# Study questions: a nanobody against a DUF1697 domain protein

A phenylalanine on a helix, within reach of a binder, is the landmark of this site. The target is a DUF1697 domain-containing protein from Methanobacterium, and the binder is a nanobody, a single antibody domain that makes its contacts here through two loops, CDR2 and CDR3. Every structure and binding effect below is a computed estimate, still awaiting experimental confirmation.

Target sequence: MTTYISMVRGINVGSKRIKMADLRDIYTFLGFKPVKTYIQSGNVIFKSNIDDPDELGQRIAQKIFETYNYHVEIVIRTMEELKTVVQSCPFGNKEVEYLHVTFLSAIPGGDRVRSIDMENINGIKSTEEFKLLSKEIYLYLPEGYGRTKLNNNFFEKKLGLNATTRNWKTVNKLLEIAESL

Starting nanobody: QVQLVESGGGLVQAGGSLRLSCAASGRTLDDYSVGWFRQAPGKEREIVGAINASGVITYYADSVRGRVTISRDYAQNTVYLQMNSLKPEDTAVYYCAASGGEDSFESILDGLGDYWGQGTQVTVSS

Residues are numbered sequentially along each chain, not by an antibody scheme. The landmark is the target's Phe29. Its helix also offers Asp22, Arg24, Asp25 and Thr28, and a neighbouring strand runs from Lys33 to Thr37. In the starting model, CDR2 covers the two aspartates and Phe29, while CDR3 reaches Thr28 and Lys33. Each mutant below is made from the template, meaning the best design so far, and is compared with it.

1. Should I expect Glu102Tyr, in CDR3, to boost binding? Yes, a large boost is predicted, and the mutant becomes the template. Glu102 only grazes the target's Arg24. Tyr102 lies against that arginine, and its side chain hydrogen-bonds to the backbone of the target's Thr37. A plausible reason is that tyrosine pairs a broad aromatic ring with a polar hydroxyl, so it can do both jobs.

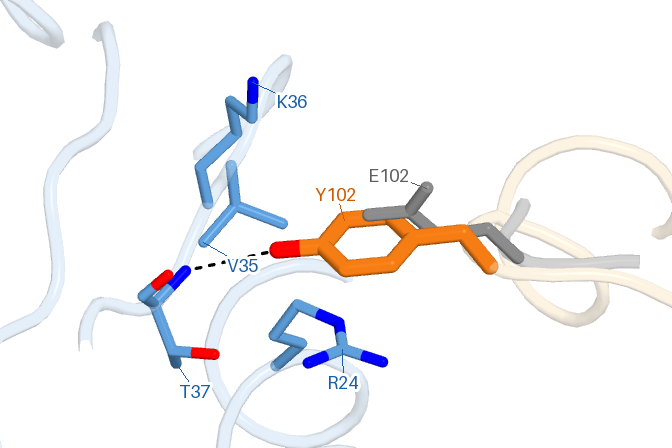
Close-up of Glu102Tyr, with the old side chain in gray, the new one in orange, and the target's Arg24, Val35, Lys36 and Thr37 in blue. In every panel, a dashed line is a polar contact in that particular model; the text follows the consensus of the predictions, so the two can differ.

2. Hey, Asp110Ser, also in CDR3: good idea or bad idea for binding? Good idea; affinity is predicted to rise, and the edit is carried forward. That may surprise you, because Asp110 forms a salt bridge with the target's Lys33, and Ser110 keeps only a slight contact there. The contacts don't explain the gain. They do suggest that this particular charge pair is dispensable.

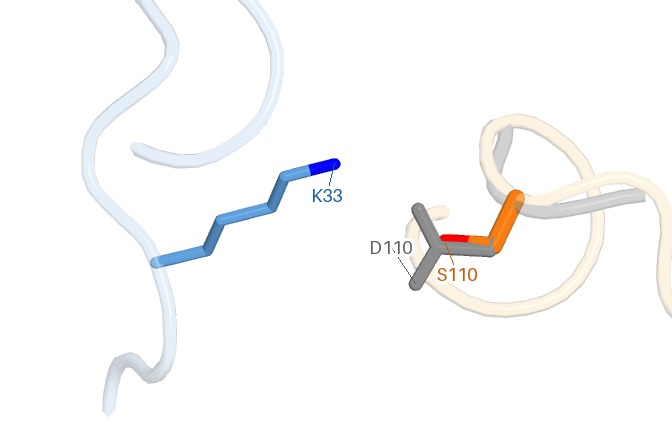
Close-up of Asp110Ser beside the target's Lys33.

3. Give me a call on Val56Ser, in CDR2: keep, cut, or indifferent? Cut; binding is predicted to worsen by a wide margin, and the template stands. Val56 rests against the target's Asp22. Ser56 makes only faint contact with Asp22, Thr67 and Tyr68, and the neighbouring Asn52 loses its hydrogen bond to Asp22. The likely reason is that serine is smaller and more polar, so it fills this spot less well than valine.

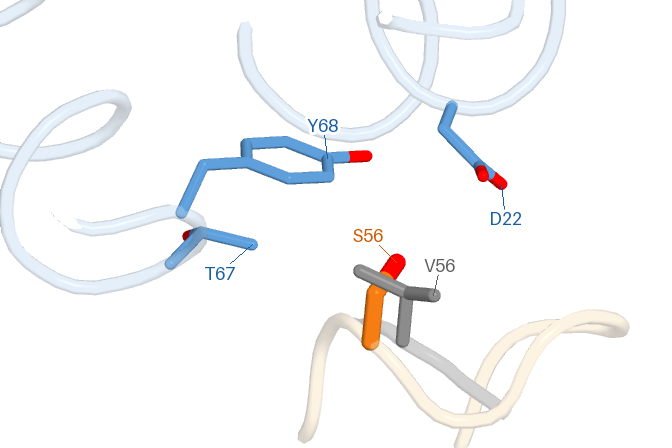
Close-up of Val56Ser with the target's Asp22, Thr67 and Tyr68.

4. Do Thr58Lys and Tyr59Trp in CDR2, together with Asp103Ser in CDR3, strengthen how the binder holds onto the target? Yes, the trio is predicted to strengthen binding, and it becomes the template. Position 59 lies against the target's Phe29 both as tyrosine and as tryptophan. Lys58 touches Phe29 as lightly as Thr58 did, and Ser103 gives up a faint contact with Val35. So little changes that the contacts don't account for the gain, and nothing here shows which edit earns it.

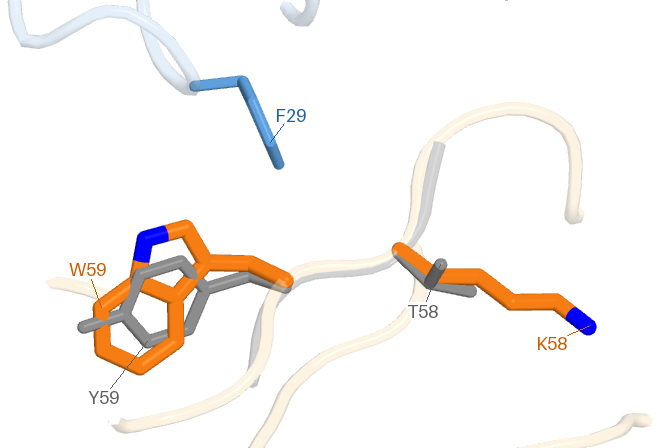
Close-up of Tyr59Trp and Thr58Lys with the target's Phe29.

5. Predict the outcome of Trp59Tyr, Tyr102Pro and Ile108Leu, made together, on complex formation with the target. It is predicted to be strongly disfavoured, so the template stays. Tyr59 still covers Phe29, and position 108 has no steady contact before or after. Pro102, however, loses Arg24, Lys36 and the hydrogen bond to Thr37, while the binder's Phe105 lets go of Phe29. Proline has neither an aromatic ring nor a hydroxyl, which may contribute, but the three edits can't be separated here.

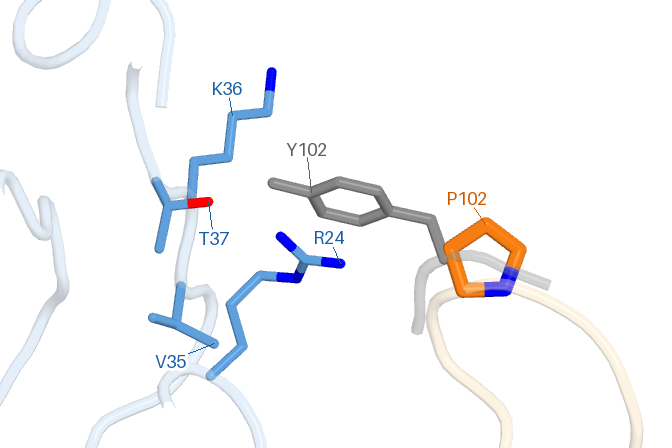
Close-up of Tyr102Pro with the target's Arg24, Val35, Lys36 and Thr37.

6. Should I expect Ser54Thr, Ser107Thr and Ile108Leu to boost binding as a set? No, expect a decline, by prediction; the template is kept. Thr54 keeps the hydrogen bond to the target's Asp22 and even adds packing against it. Positions 107 and 108 have no steady contact either way. The visible loss is elsewhere, where Phe105 no longer meets Phe29. Which edit causes that is unclear.

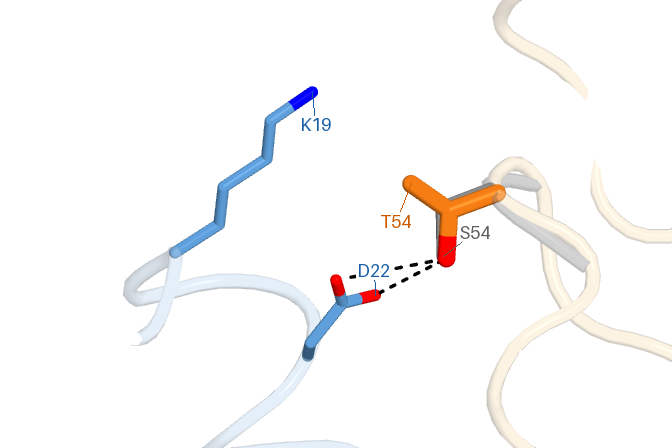
Close-up of Ser54Thr with the target's Lys19 and Asp22.

7. Hey, Ile57Phe, in the middle of CDR2: good idea or bad idea for binding? Bad idea; binding is predicted to drop sharply, and the template holds. Ile57 nestles against the target's Asp25, Ile26 and Phe29. Phe57 finds more partners, adding Asp22, Lys63 and Thr67, but loses Phe29. Val56 also loses Asp22, and Trp59 and Phe105 both lose Phe29. The larger ring probably displaces its neighbours, so its own new contacts don't pay for theirs.

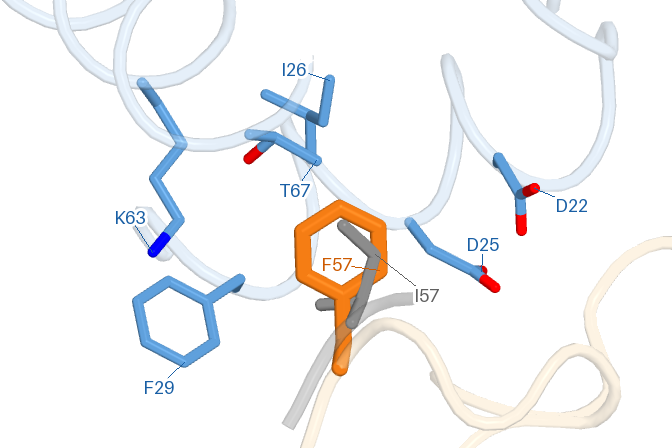
Close-up of Ile57Phe with the target's Asp22, Asp25, Ile26, Phe29, Lys63 and Thr67.

8. Give me a call on Tyr102Pro, made alone: keep, cut, or indifferent? Cut; binding is predicted to worsen, and the template is unchanged. Tyr102 packs against Arg24 and Lys36 and hydrogen-bonds to the backbone of Thr37, whereas Pro102 merely brushes Arg24. Proline probably fails because it lacks the ring and the hydroxyl. This isolates part of the earlier triple mutant: its proline is harmful by itself, though the predicted fall is smaller than for the full set.

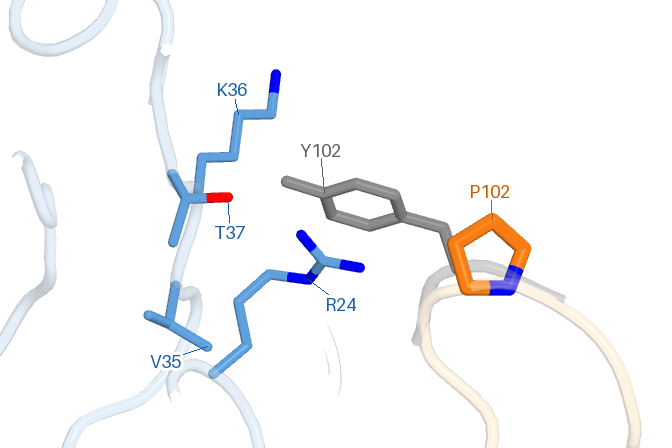
Close-up of Tyr102Pro as a single edit, with the target's Arg24, Val35, Lys36 and Thr37.

9. Do Lys58Tyr, Tyr102Asn and Ser110Val together strengthen how the binder holds onto the target? No, binding is predicted to get much weaker, so the template remains. Tyr58 and Val110 keep the same faint contacts as before, with Phe29 and Lys33 respectively. Asn102 loses all but a light touch on Arg24, and Ile57 lets go of Asp25. Asparagine is polar but small and has no ring, which may matter, although the blame can't be assigned within the trio.

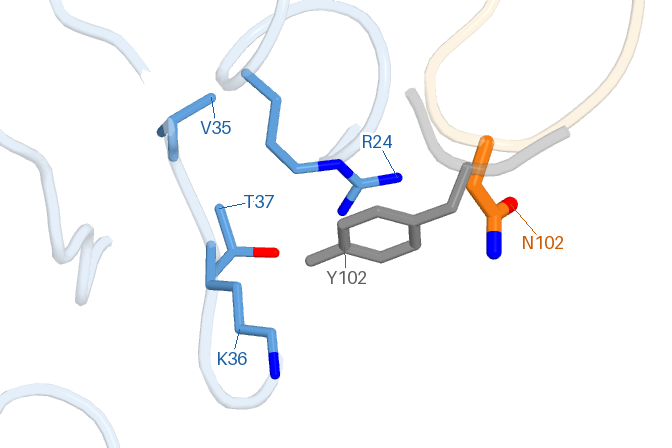
Close-up of Tyr102Asn with the target's Arg24, Val35, Lys36 and Thr37.

10. Predict the outcome of Trp59Tyr, Tyr102Glu and Glu106Tyr on complex formation with the target. It is predicted to be disfavoured, and the template stays. Tyr59 still lies on Phe29, and Tyr106 still covers Thr28 and Lys33, as Glu106 did. The contacts that vanish belong to position 102, where Glu102 only skims Arg24. Opposite charge alone seems a poor substitute for tyrosine there, though the other two edits may share the cost.

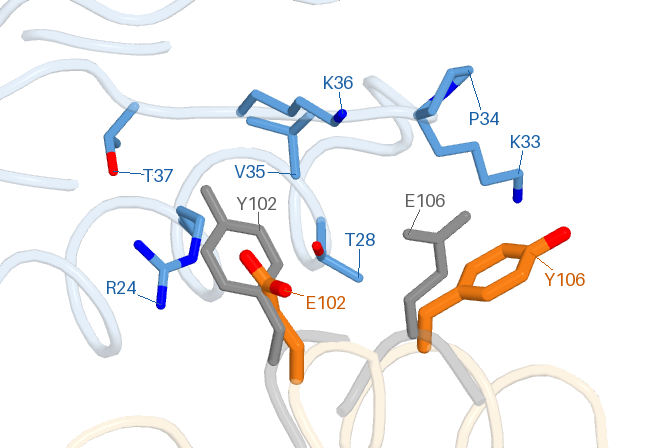
Close-up of Glu106Tyr and Tyr102Glu with the target's Arg24, Thr28, Lys33, Pro34, Val35, Lys36 and Thr37.

11. Should I expect Asn52Tyr, in CDR2, to boost binding? No, expect a steep decline, by prediction; the template is kept. Asn52 hydrogen-bonds to both Asp22 and Asp25 and packs against Asp25. For Tyr52 the modelling settles on no reliable arrangement, so there are no new contacts to read. Tyrosine's much greater bulk is a plausible obstacle where a compact polar side chain fits.

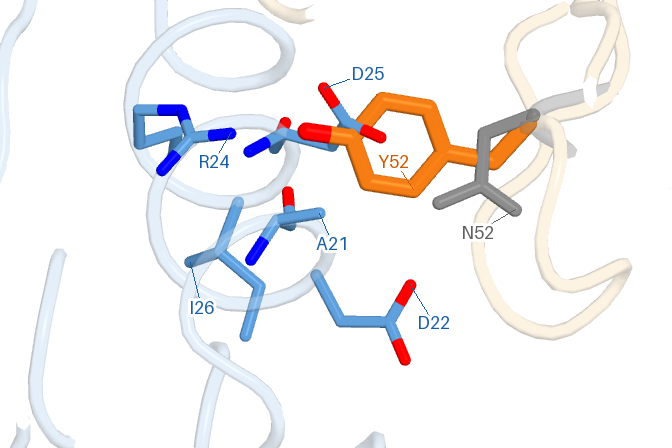
Close-up of Asn52Tyr laid onto the earlier design's pose, with the target's Ala21, Asp22, Arg24, Asp25 and Ile26.

12. Hey, Tyr102Gly: good idea or bad idea for binding? Bad idea; binding is predicted to drop, and the template stands. Glycine has no side chain beyond a hydrogen, so the packing on Lys36 and the hydrogen bond to Thr37 disappear, leaving a trace of contact with Arg24.

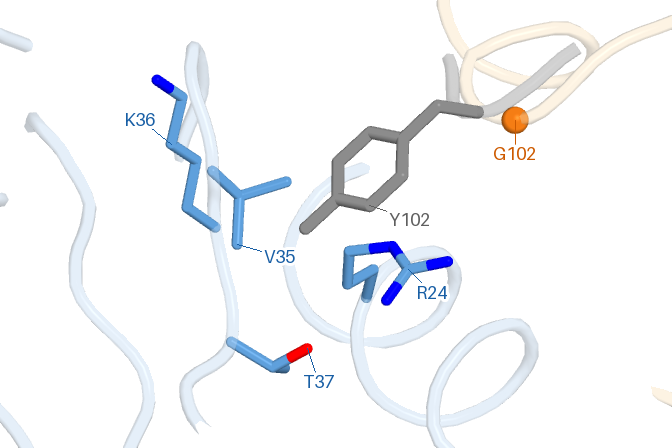
Close-up of Tyr102Gly with the target's Arg24, Val35, Lys36 and Thr37.

13. Give me a call on Ser110Arg: keep, cut, or indifferent? Indifferent; binding is predicted to be about flat, and the template keeps its serine. Ser110 has only a glancing contact with Lys33, and Arg110 has no steady one. Two positive charges would not be expected to attract, but there is little contact here to lose.

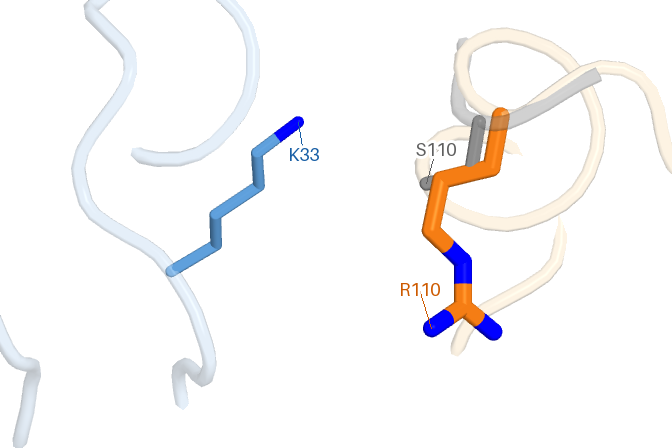
Close-up of Ser110Arg beside the target's Lys33.

14. Does Asn52Asp strengthen how the binder holds onto the target? No, binding is predicted to get far weaker, and the template remains. The edit is small in size but adds a negative charge where Asn52 meets Asp22 and Asp25. Repulsion between acids is the likely reason. Again the model offers no dependable pose, so the new contacts can't be checked.

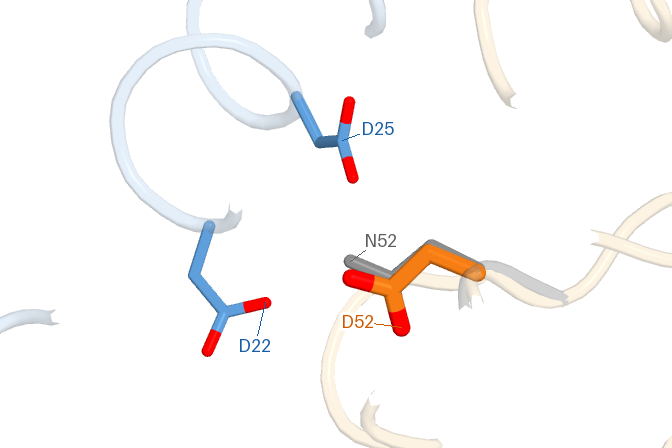
Close-up of Asn52Asp laid onto the earlier design's pose, with the target's Asp22 and Asp25.

15. Predict the outcome of Tyr102Leu on complex formation with the target. It is predicted to be disfavoured, so the template stays. Leu102 keeps just a slight contact with Arg24 and loses both Lys36 and the hydrogen bond to Thr37. Leucine is greasy enough to pack, but it has no hydroxyl and no aromatic ring, which probably leaves it short.

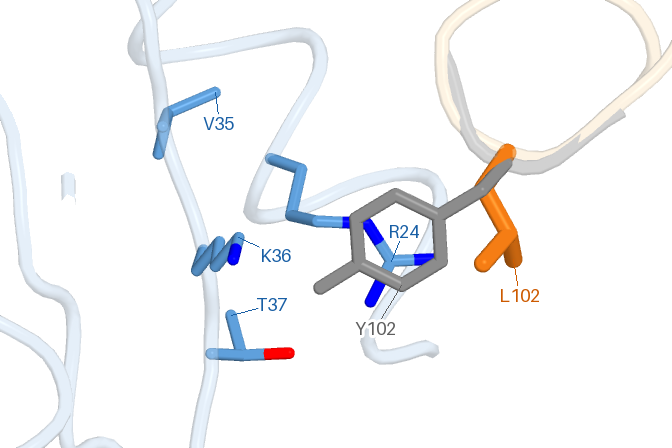
Close-up of Tyr102Leu with the target's Arg24, Val35, Lys36 and Thr37.

16. Should I expect Tyr102Trp to boost binding? No, expect a large decline, by prediction; the template is retained. Trp102 still packs on Arg24 but loses Lys36 and the hydrogen bond to Thr37. An aromatic ring, then, does not seem to be enough without tyrosine's hydroxyl. Why this mutant fares worse than the glycine one, despite keeping more contact, the contacts don't say.

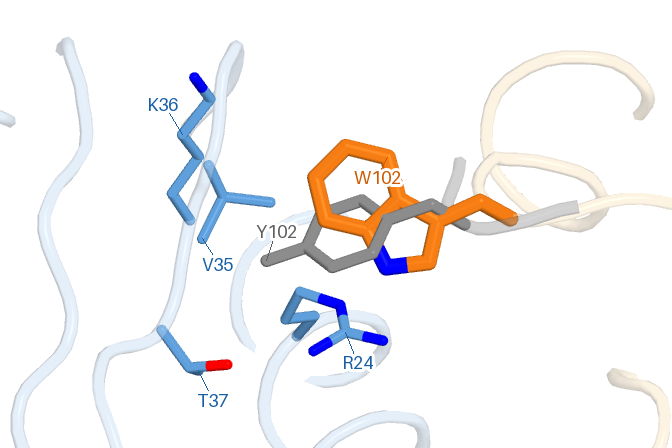
Close-up of Tyr102Trp with the target's Arg24, Val35, Lys36 and Thr37.

The best design overall is therefore the template reached with Thr58Lys, Tyr59Trp and Asp103Ser, which also carries Glu102Tyr and Asp110Ser. It is predicted to bind far better than the starting nanobody.

Final nanobody: QVQLVESGGGLVQAGGSLRLSCAASGRTLDDYSVGWFRQAPGKEREIVGAINASGVIKWYADSVRGRVTISRDYAQNTVYLQMNSLKPEDTAVYYCAASGGYSSFESILSGLGDYWGQGTQVTVSS

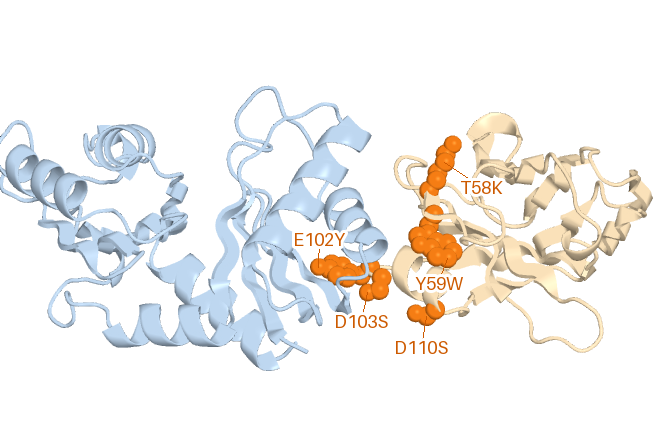
The whole final complex, with the target in pale blue, the binder in pale orange, and the side chains that differ from the start as orange spheres.

What does this target want from a binder? The predictions favor a compact, uncharged polar side chain at position 52, facing Asp22 and Asp25: asparagine serves, while added bulk or negative charge is costly. Beside it, they favor modest greasy side chains, valine at 56 and isoleucine at 57, rather than a small polar or a large aromatic one. At 102 they favor tyrosine specifically, since no replacement tested alone keeps both its packing and its hydrogen bond to Thr37. Phe29 is met by an aromatic at 59 and by Phe105; tryptophan at 59 is part of the best design, but its own share of the gain is unproven, as are those of Lys58 and Ser103. Ser54 bonds to Asp22 and Glu106 sits by Lys33, yet both were changed only in company, so their preferences remain open. At 110, a salt bridge to Lys33 looks unnecessary: serine is favored over aspartate, and arginine does about as well. Above all, avoid judging an edit by its own contacts alone, because a side chain that gains partners can cost its neighbours theirs.